# A two-helix minibinder against a glycerophosphoryl diester phosphodiesterase

We begin with a minibinder of 67 residues, two helices joined by a loop, lying across a loop-rich face of a glycerophosphoryl diester phosphodiesterase from Bacillaceae. Every structure and outcome here is a model's prediction, untested by experiment.

The target: MDIIGHRGFKRLYPENTMVGFKAASAFSIDGIECDVHWTKDEVPVIIHDAELERTTNGRGRVADHTWEELQLLDAGSYFDKKFKGEKIPSLRELAQWLQENNLTLHLELKEQLHTDNSNFVLSCISLLREHSLIRRTIISTFYHSYIREIKRQEPLLQTALLTKTPFRRGKKYANKVAADGIHIRHGVQASMYYGPWRRQGLTVRAYNVKRKQDYLRCLRAGVSGIITDDPEQMAELKFDRFVNS

The starting binder: MKTFDEIVDDVEEILLELQPVVQAYADNRHRRRNGGRHLTDDEMRRLDAQFDAIMARLRIPLLQLLA

This is the structural model for those sequences.
């Protein structure tokens, strides 16, 4: 079962920062997950919110700032002052760093209401191609209609539909939207669908996996990967189970 | 003719597609309440168009459940 660092190492590091991604990579993990938005001047940047205020010293929307303006911001001090000077990464910077390891990239595409989303998708895919990351990337989205466009632009790219709630049809719906897998918020009720979905041939990954019992439930259900705020804890659980099994 | 379970599944899937659109409205409301920059008129029109298209798809399954 893959271990994927949610926004890097969100529990102990500022989310969606290079310091967090590097810290997560120091553990025996399989990938990192991050969120991407488009700047005013059409640069893909790694940040969760459409706005700057929660995770930076900036104000307003990402879409209203140029890449040059965003590079002036501090994306670390909101978490702890020892991270002062951490920056909003570009997707290009993240892609360059991924050349130094074998980690899988889980990239969540956010809605870009200020522009044509086909151009946003193309911008991200072009960077992934430039860095030979197509076969190492899973693109996920809550905007399931985007998945068919992603597959049209790059058929080799793996895709996942994101959802907070389970649904019965699994593969039938995934085929309708051209998704290879489902990324689902973990919960006891949702976990009842993991087995059925997998038997239909879907790749299932769970996010919001926090506790040992959540890890074990996902593992027993044959979940392909977990997306966790604490990749250190989950890597230790995986190692302990390997050594003690 | 669809069964009750098939109609429920159709509604469930349409609600999955609606989820991010409702979230965008909620986020915009949060921005307005907290003095943040909210969506422009053009952006709101695009969001409204997405919402209307999804809601139009709900009409038939909902009528089938009431029959």
């Amino acid at each position: 079962m893959d271990i994927i660092g949610h926004r890097g190492f969100k529990r102990l590091y500022p989310e969606n920062t290079m310091v967090g991604f590097k810290a997560a990579s120091a553990f025996s993990i399989d990938g990192i997950e991050c969120d991407v938005h488009w700047t005013k001047d059409e640069v893909p940047v790694i940040i969760h919110d459409a706005e700057l205020e929660r995770t930076t010293n900036g104000r307003g929307r990402v879409a209203d700032h140029t890449w040059e303006e965003l590079q002036l911001l501090d994306a670390g001090s909101y978490f702890d002052k020892k991270f002062k000077g951490e920056k909003i990464p570009s997707l290009r910077e993240l892609a360059q760093w991924l050349q130094e390891n074998n980690l899988t990239l889980h990239l969540e595409l956010k809605e870009q209401l200020h522009t044509d989303n086909s151009n946003f998708v193309l911008s991200c895919i072009s960077l992934l191609r430039e860095h030979s990351l197509i076969r190492r990337t899973i693109i996920s989205t809550f905007y399931h209609s985007y998945i068919r466009e992603i597959k049209r632009q790059e058929p080799l790219l793996q895709t996942a539909l994101l959802t907070k709630t389970p649904f019965r049809r699994g593969k039938k719906y995934a085929n309708k939207v051209a998704a290879d897998g489902i990324h689902i918020r973990h919960g006891v009720q949702a976990s009842m669908y993991y087995g059925p979905w997998r038997r239909q041939g879907l790749t299932v990954r769970a996010y919001n996996v926090k506790r040992k019992q959540d890890y074990l439930r996902c593992l027993r259900a044959g979940v392909s990967g977990i997306i966790t705020d604490d990749p250190e804890q989950m890597a230790e659980l995986k190692f302990d189970r390997f050594v003690n099994s | 003719m669809k069964t009750f379970d098939e109609i429920v599944d159709d509604v469930e899937e349409i609600l999955l597609e609606l989820q991010p659109v409702v979230q965008a409205y909620a986020d915009n409301r949060h921005r307005r309440r907290n003095g943040g920059r909210h969506l422009t008129d053009d952006e709101m029109r695009r969001l409204d168009a997405q919402f209307d298209a999804i809601m139009a798809r709900l009409r038939i399954p909902l009528l089938q459940l009431l029959a």

Along the binder's first helix, Asp9, Asp10 and Glu13 pair with the target's Arg168 or Arg169. The binder's Leu16 rests against the target's Phe167 and Tyr173, and its Pro20 against Phe142 and Tyr143. From the loop and second helix, the binder's Leu39, Glu43 and Leu47 gather around the target's Leu113.

We compare each candidate with the incumbent, the best design so far. Substitutions are always in the binder, and the residues they touch are the target's.

## Asp5Ser, Arg46Lys and Gln50Met

Asp5, early in the first helix, only grazes the target's Arg168. On the second helix, Arg46 hydrogen-bonds to the backbone of Leu113, and Gln50 to Glu111.

Computed binding goes up, and this candidate becomes the incumbent. Ser5 hydrogen-bonds to Arg168. Lys46 forms a salt bridge with Glu111, leans on Leu113 and bonds to the backbone of Gln112 and Thr115, while Met50 settles against Tyr143. A flexible, nonpolar methionine plausibly suits that aromatic ring, but this comparison cannot divide the credit.

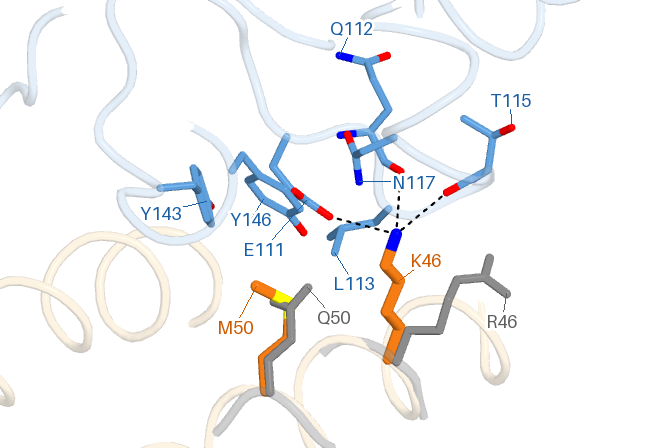
Arg46Lys and Gln50Met near the target's Glu111, Leu113 and Tyr143, with old side chains gray, new ones orange and target residues blue. In every panel, a dashed line is a polar contact in that particular model; only those that persist from model to model count as bonds in the text.

## Leu16Asn and Arg37His

Leu16 lies against the target's Phe167 and Tyr173. Arg37, in the loop, makes a salt bridge with Asp64 but also presses against the similarly charged Arg61.

Here computed binding goes down. Asn16 keeps touching Phe167 and hydrogen-bonds to Thr163 and Thr165, and His37 rests on Gly60 and Arg61. Nearby, the binder's Glu12 loses its hold on Phe167 and Arg168. New hydrogen bonds may be poor compensation for removing a leucine from an aromatic patch, though either substitution could be responsible.

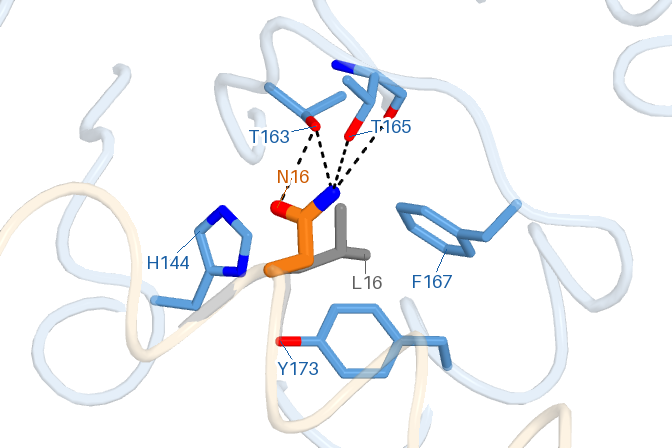
Leu16Asn among the target's Thr163, Thr165, Phe167 and Tyr173.

## Leu16Tyr and Gln19Arg

This candidate puts a larger ring in place of the leucine beside Phe167 and Tyr173. It also replaces Gln19, which leans on the target's Lys164.

Computed binding drops sharply, and the model cannot place the binder with confidence. We therefore have no new contacts to read. Tyrosine may be too bulky, or arginine may repel Lys164, but both are conjecture.

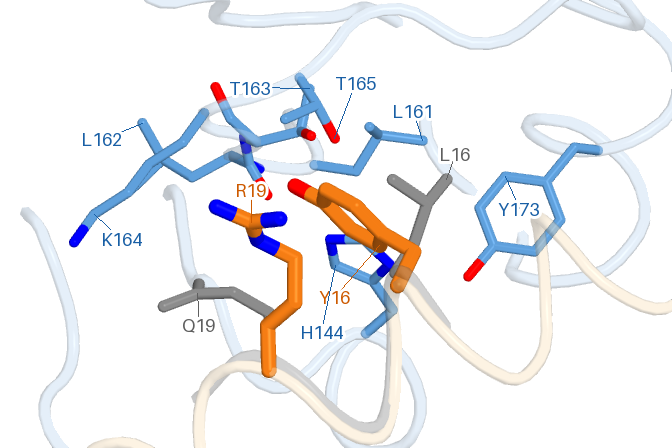
Leu16Tyr and Gln19Arg laid onto the earlier design's pose, near the target's Thr163, Lys164 and Tyr173.

## Asp10Asn and Glu17Gln

Now two acids become amides. Asp10 has a salt bridge with the target's Arg169, while Glu17 just brushes His144 and Tyr173.

The candidate is set aside, as computed binding goes down. Asn10 holds Arg169 by a hydrogen bond alone, and Gln17 bonds to Tyr173. The likeliest cost is the lost charge pairing at position 10, although it is not tested separately.

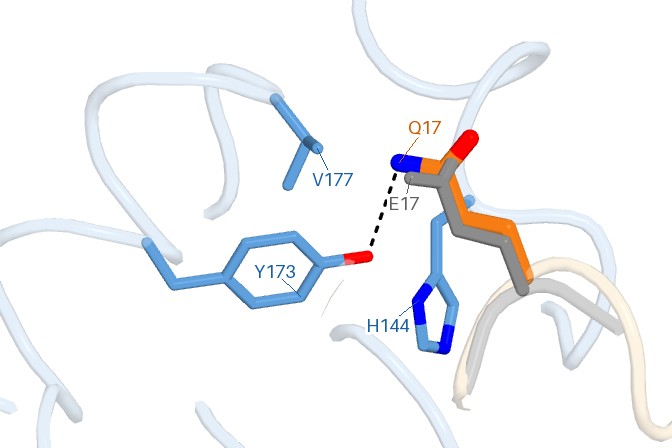
Glu17Gln beside the target's His144 and Tyr173.

## Glu12Gln and Asp27Arg

Glu12 touches the target's Phe167 and hydrogen-bonds to the backbone of Arg168. Asp27, farther along the first helix, has no lasting partner.

With this pair computed binding goes up, and both substitutions join the incumbent. Gln12 stays against Phe167 and moves its hydrogen bond to the backbone of Pro166. Arg27 shows no consistent contact in this prediction, so the contacts leave the gain largely unexplained. Later models of the incumbent do show it forming salt bridges with the target's Asp49 and Glu51, suggesting that a positive charge suits that acidic area.

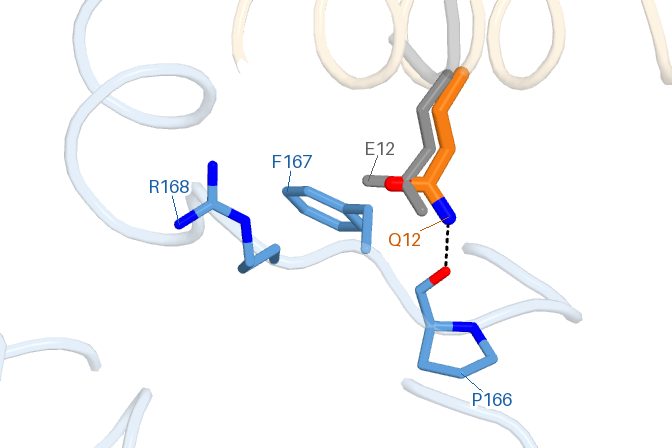
Glu12Gln alongside the target's Pro166, Phe167 and Arg168.

## Arg37Ala

We return to the loop, where Arg37 now touches only the target's Arg61.

Trimming it to alanine sends computed binding up, giving us a new incumbent. Ala37 fits against Gly60 and Arg61, and we can infer that a small, neutral residue sits more comfortably there than another positive charge. Histidine reached the same partners earlier, but any benefit may have been masked by Leu16Asn.

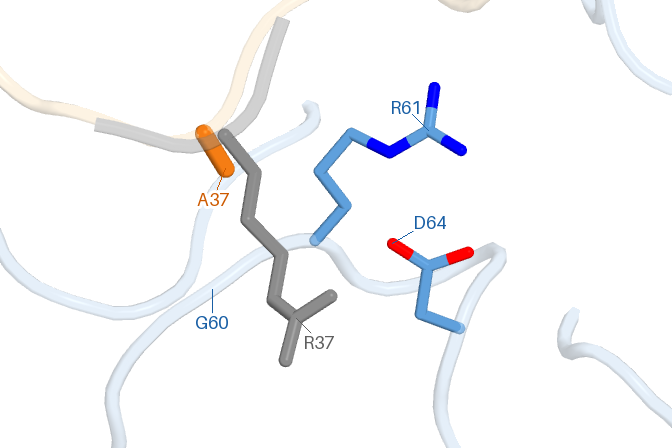
Arg37Ala near the target's Gly60, Arg61 and Asp64.

## Gln19Ser

By now Gln19 makes only glancing contact with the target's Lys164 and Thr165.

Computed binding is about the same with serine, so the incumbent stays. Ser19 has no regular partner, which suggests that the glutamine contributes little.

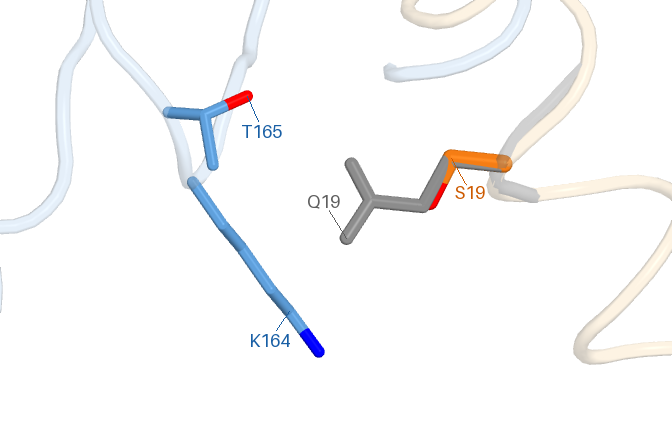
Gln19Ser near the target's Lys164 and Thr165.

## Phe4Lys

Phe4, near the binder's amino terminus, has no sustained contact with the target.

The substitution leaves computed binding essentially unchanged and is not kept. Lys4 also stays clear, presumably too far away for its charge to matter.

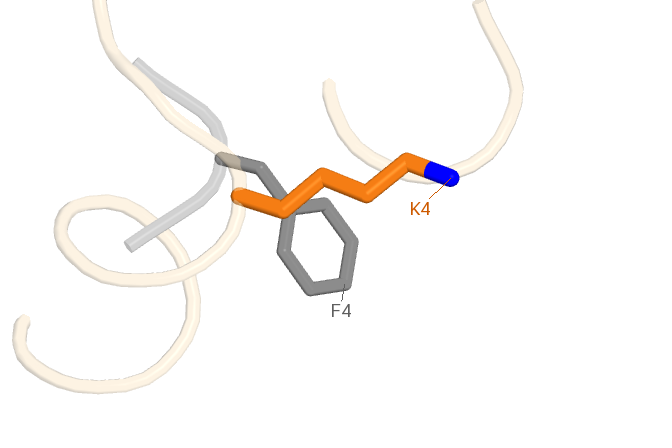
Phe4Lys, with no target residue close enough to draw.

## Glu17Tyr, Leu39Tyr and Glu43Pro

Glu17 skims the target's His144, Ser145 and Tyr173. Leu39 rests on Leu113, and Glu43 lies against Leu113 and His114 while forming a salt bridge with Arg61.

Computed binding goes far down, and the binder adopts a different pose. Tyr17 now meets the target's Lys238 and Phe242, Pro43 meets Ala26 and Phe27, and Tyr39 finds no stable partner. Proline removes the acid and tends to disrupt helices, so it is a natural suspect, but either tyrosine may share the blame.

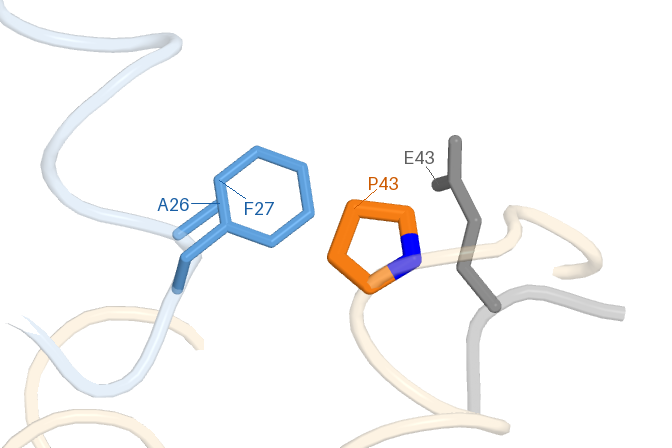
Glu43Pro near the target's Ala26 and Phe27, with the old binder laid onto the new pose.

## Ala24Asp and Pro61Glu

Ala24 lightly touches the target's Tyr143. The binder's Pro61, late in the second helix, is away from the interface.

Down goes computed binding, and the incumbent stands. Asp24 hydrogen-bonds to Tyr143, while Glu61 makes no lasting contact. Perhaps it is costly to tuck an acid beside that ring, near the target's Glu111, but the contacts do not settle the cause.

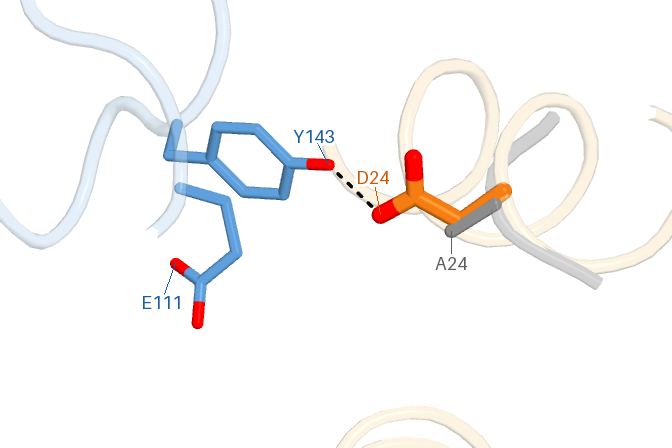
Ala24Asp near the target's Glu111 and Tyr143.

## Arg29Ala

Arg29 sits on the first helix without a regular partner on the target.

Computed binding holds roughly level, and we keep the arginine. Ala29 is equally unengaged, so this side chain appears to matter little to the interface.

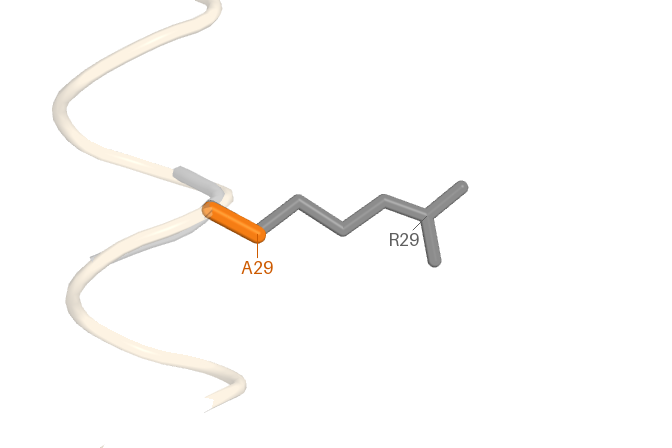
Arg29Ala, with no target residue within drawing range.

## Gln23Asp

Gln23, in the first helix, only just reaches the target's Lys164.

We see no real change in computed binding, and the incumbent remains. Asp23 does form a salt bridge with Lys164. Such a pair, if exposed to water, may gain little more than it costs in lost hydration.

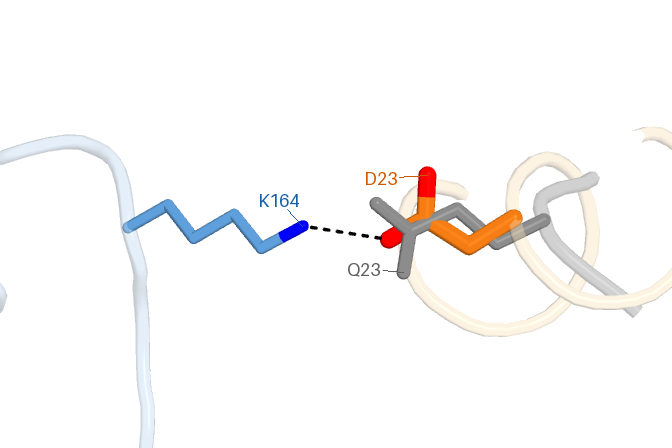
Gln23Asp beside the target's Lys164.

## Arg27Lys, His38Arg and Glu43Lys

Arg27 pairs with the target's Asp49 and Glu51, and His38 grazes Arg61. Glu43 has its salt bridge to that same arginine and touches Leu113 and His114.

The result is a steep fall in computed binding. Lys27 keeps Glu51 but loses Asp49, and Arg38 bonds to Arg61 through its own backbone. Lys43 still touches Leu113, but now puts a positive charge close to Arg61. Trading attraction for repulsion is the most plausible cause, though the other substitutions may contribute.

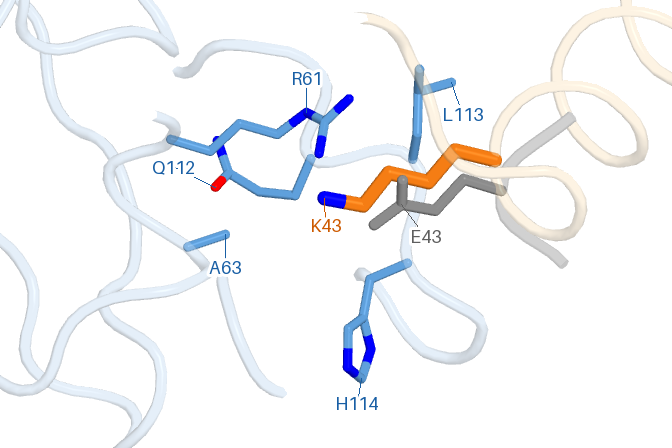
Glu43Lys near the target's Arg61, Leu113 and His114.

## Asp48Asn

Asp48, on the second helix, does not consistently touch the target.

Removing its charge makes little difference to computed binding, so the candidate is not adopted. Asn48 has no partner either, which probably explains the indifference.

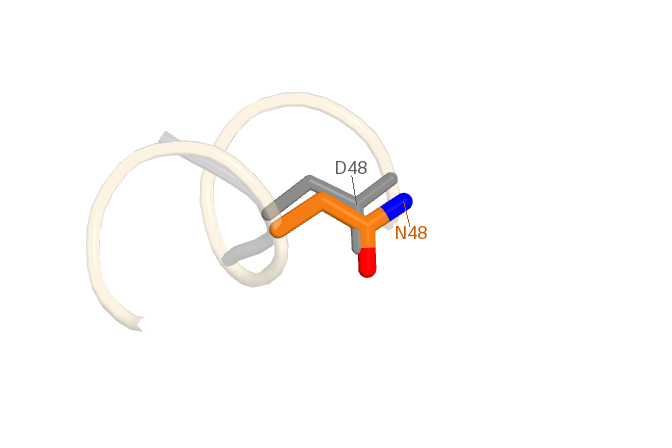
Asp48Asn, with no target residue near enough to show.

## Met50Gln

Met50 nestles against the target's Glu111 and Tyr143. This candidate restores the starting glutamine.

Computed binding goes down, and methionine stays. Gln50 recovers its hydrogen bond to Glu111 but gives up Tyr143. Because this substitution comes alone, it shows that the model prefers methionine in this design, probably because covering the ring is worth more than the hydrogen bond.

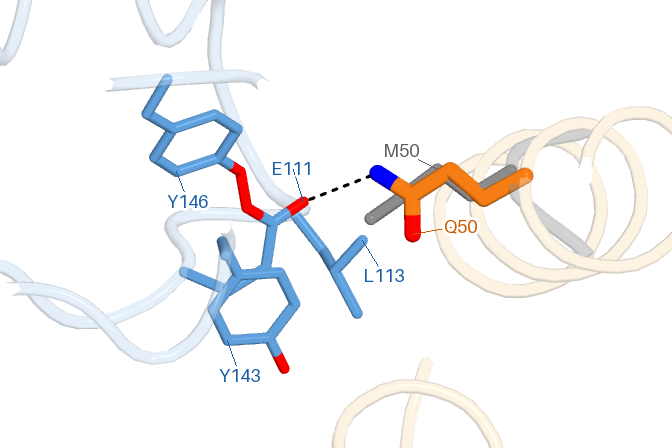
Met50Gln among the target's Glu111, Leu113 and Tyr143.

## Glu6Asp

Glu6 makes only faint contact with the target's Arg169.

The shorter acid gives much the same computed binding and is not carried forward. Asp6 gains a salt bridge with Arg169, but the binder's Asp10 and Glu13 already serve that arginine, so another partner may add little.

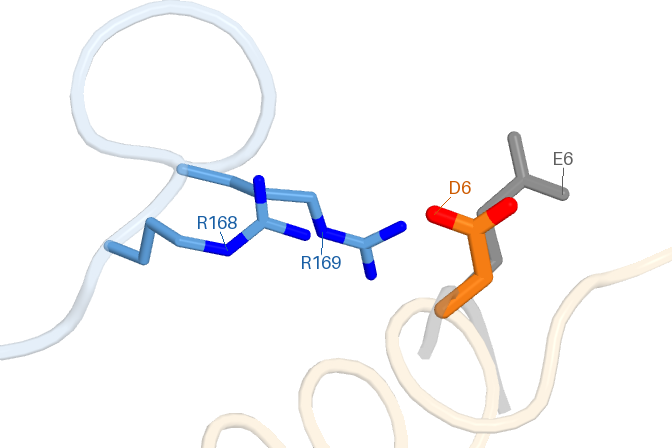
Glu6Asp near the target's Arg168 and Arg169.

## Gly36Met and Ile60Ala

Neither Gly36 in the loop nor Ile60 in the second helix has a dependable contact with the target.

Computed binding hardly moves, and the incumbent is retained. Met36 reaches the target's Glu53, while Ala60 stays out of contact. The new contact may be too peripheral to count, or the substitutions may offset each other.

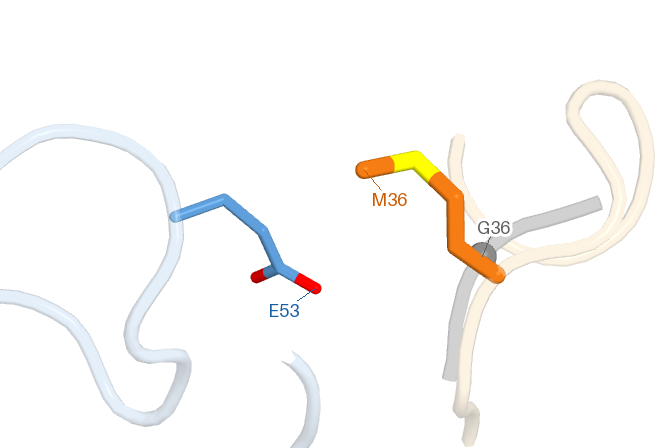
Gly36Met beside the target's Glu53.

## What this target wants

The best design overall carries Asp5Ser, Glu12Gln, Asp27Arg, Arg37Ala, Arg46Lys and Gln50Met. Its computed binding is far above the starting design's, and its interface is predicted with confidence.

The final binder: MKTFSEIVDDVQEILLELQPVVQAYARNRHRRRNGGAHLTDDEMRKLDAMFDAIMARLRIPLLQLLA

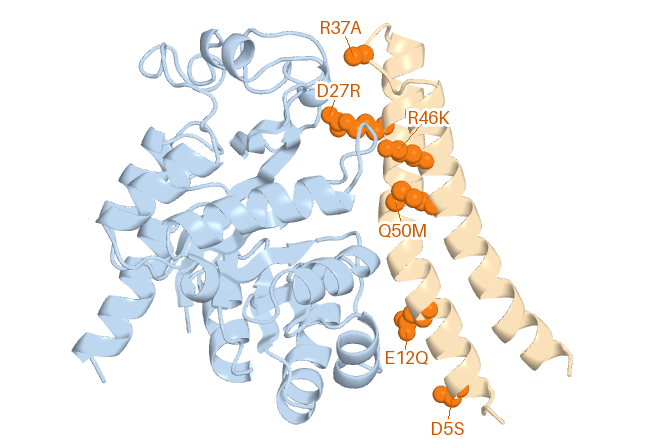
The whole final complex, with the target pale blue, the binder pale orange and side chains that differ from the start as orange spheres.

The predictions favor charges matched to each part of the target. That means acids at binder positions 9, 10 and 13 for the target's Arg168 and Arg169, an acid at 43 for Arg61, and arginines at 27 and 31 for the acidic loop holding Asp49, Glu51 and Glu53. Between these patches they favor nonpolar contact: the binder's Leu16 on Phe167, Pro20 on Phe142 and Tyr143, Met50 on Tyr143, and Leu39 and Leu47 on Leu113. Ser5, Gln12 and Lys46 supply hydrogen bonds, and position 37 does well small and neutral.

Single substitutions support Ala37 and Met50 directly, while the rest is inferred from grouped changes or persistent contacts. On that evidence, the predictions argue against positive charge facing the target's Arg61, proline at binder position 43, a neutral residue at 10, and polar or bulky replacements for Leu16. Extra salt bridges from positions 6 and 23 bring no clear predicted gain.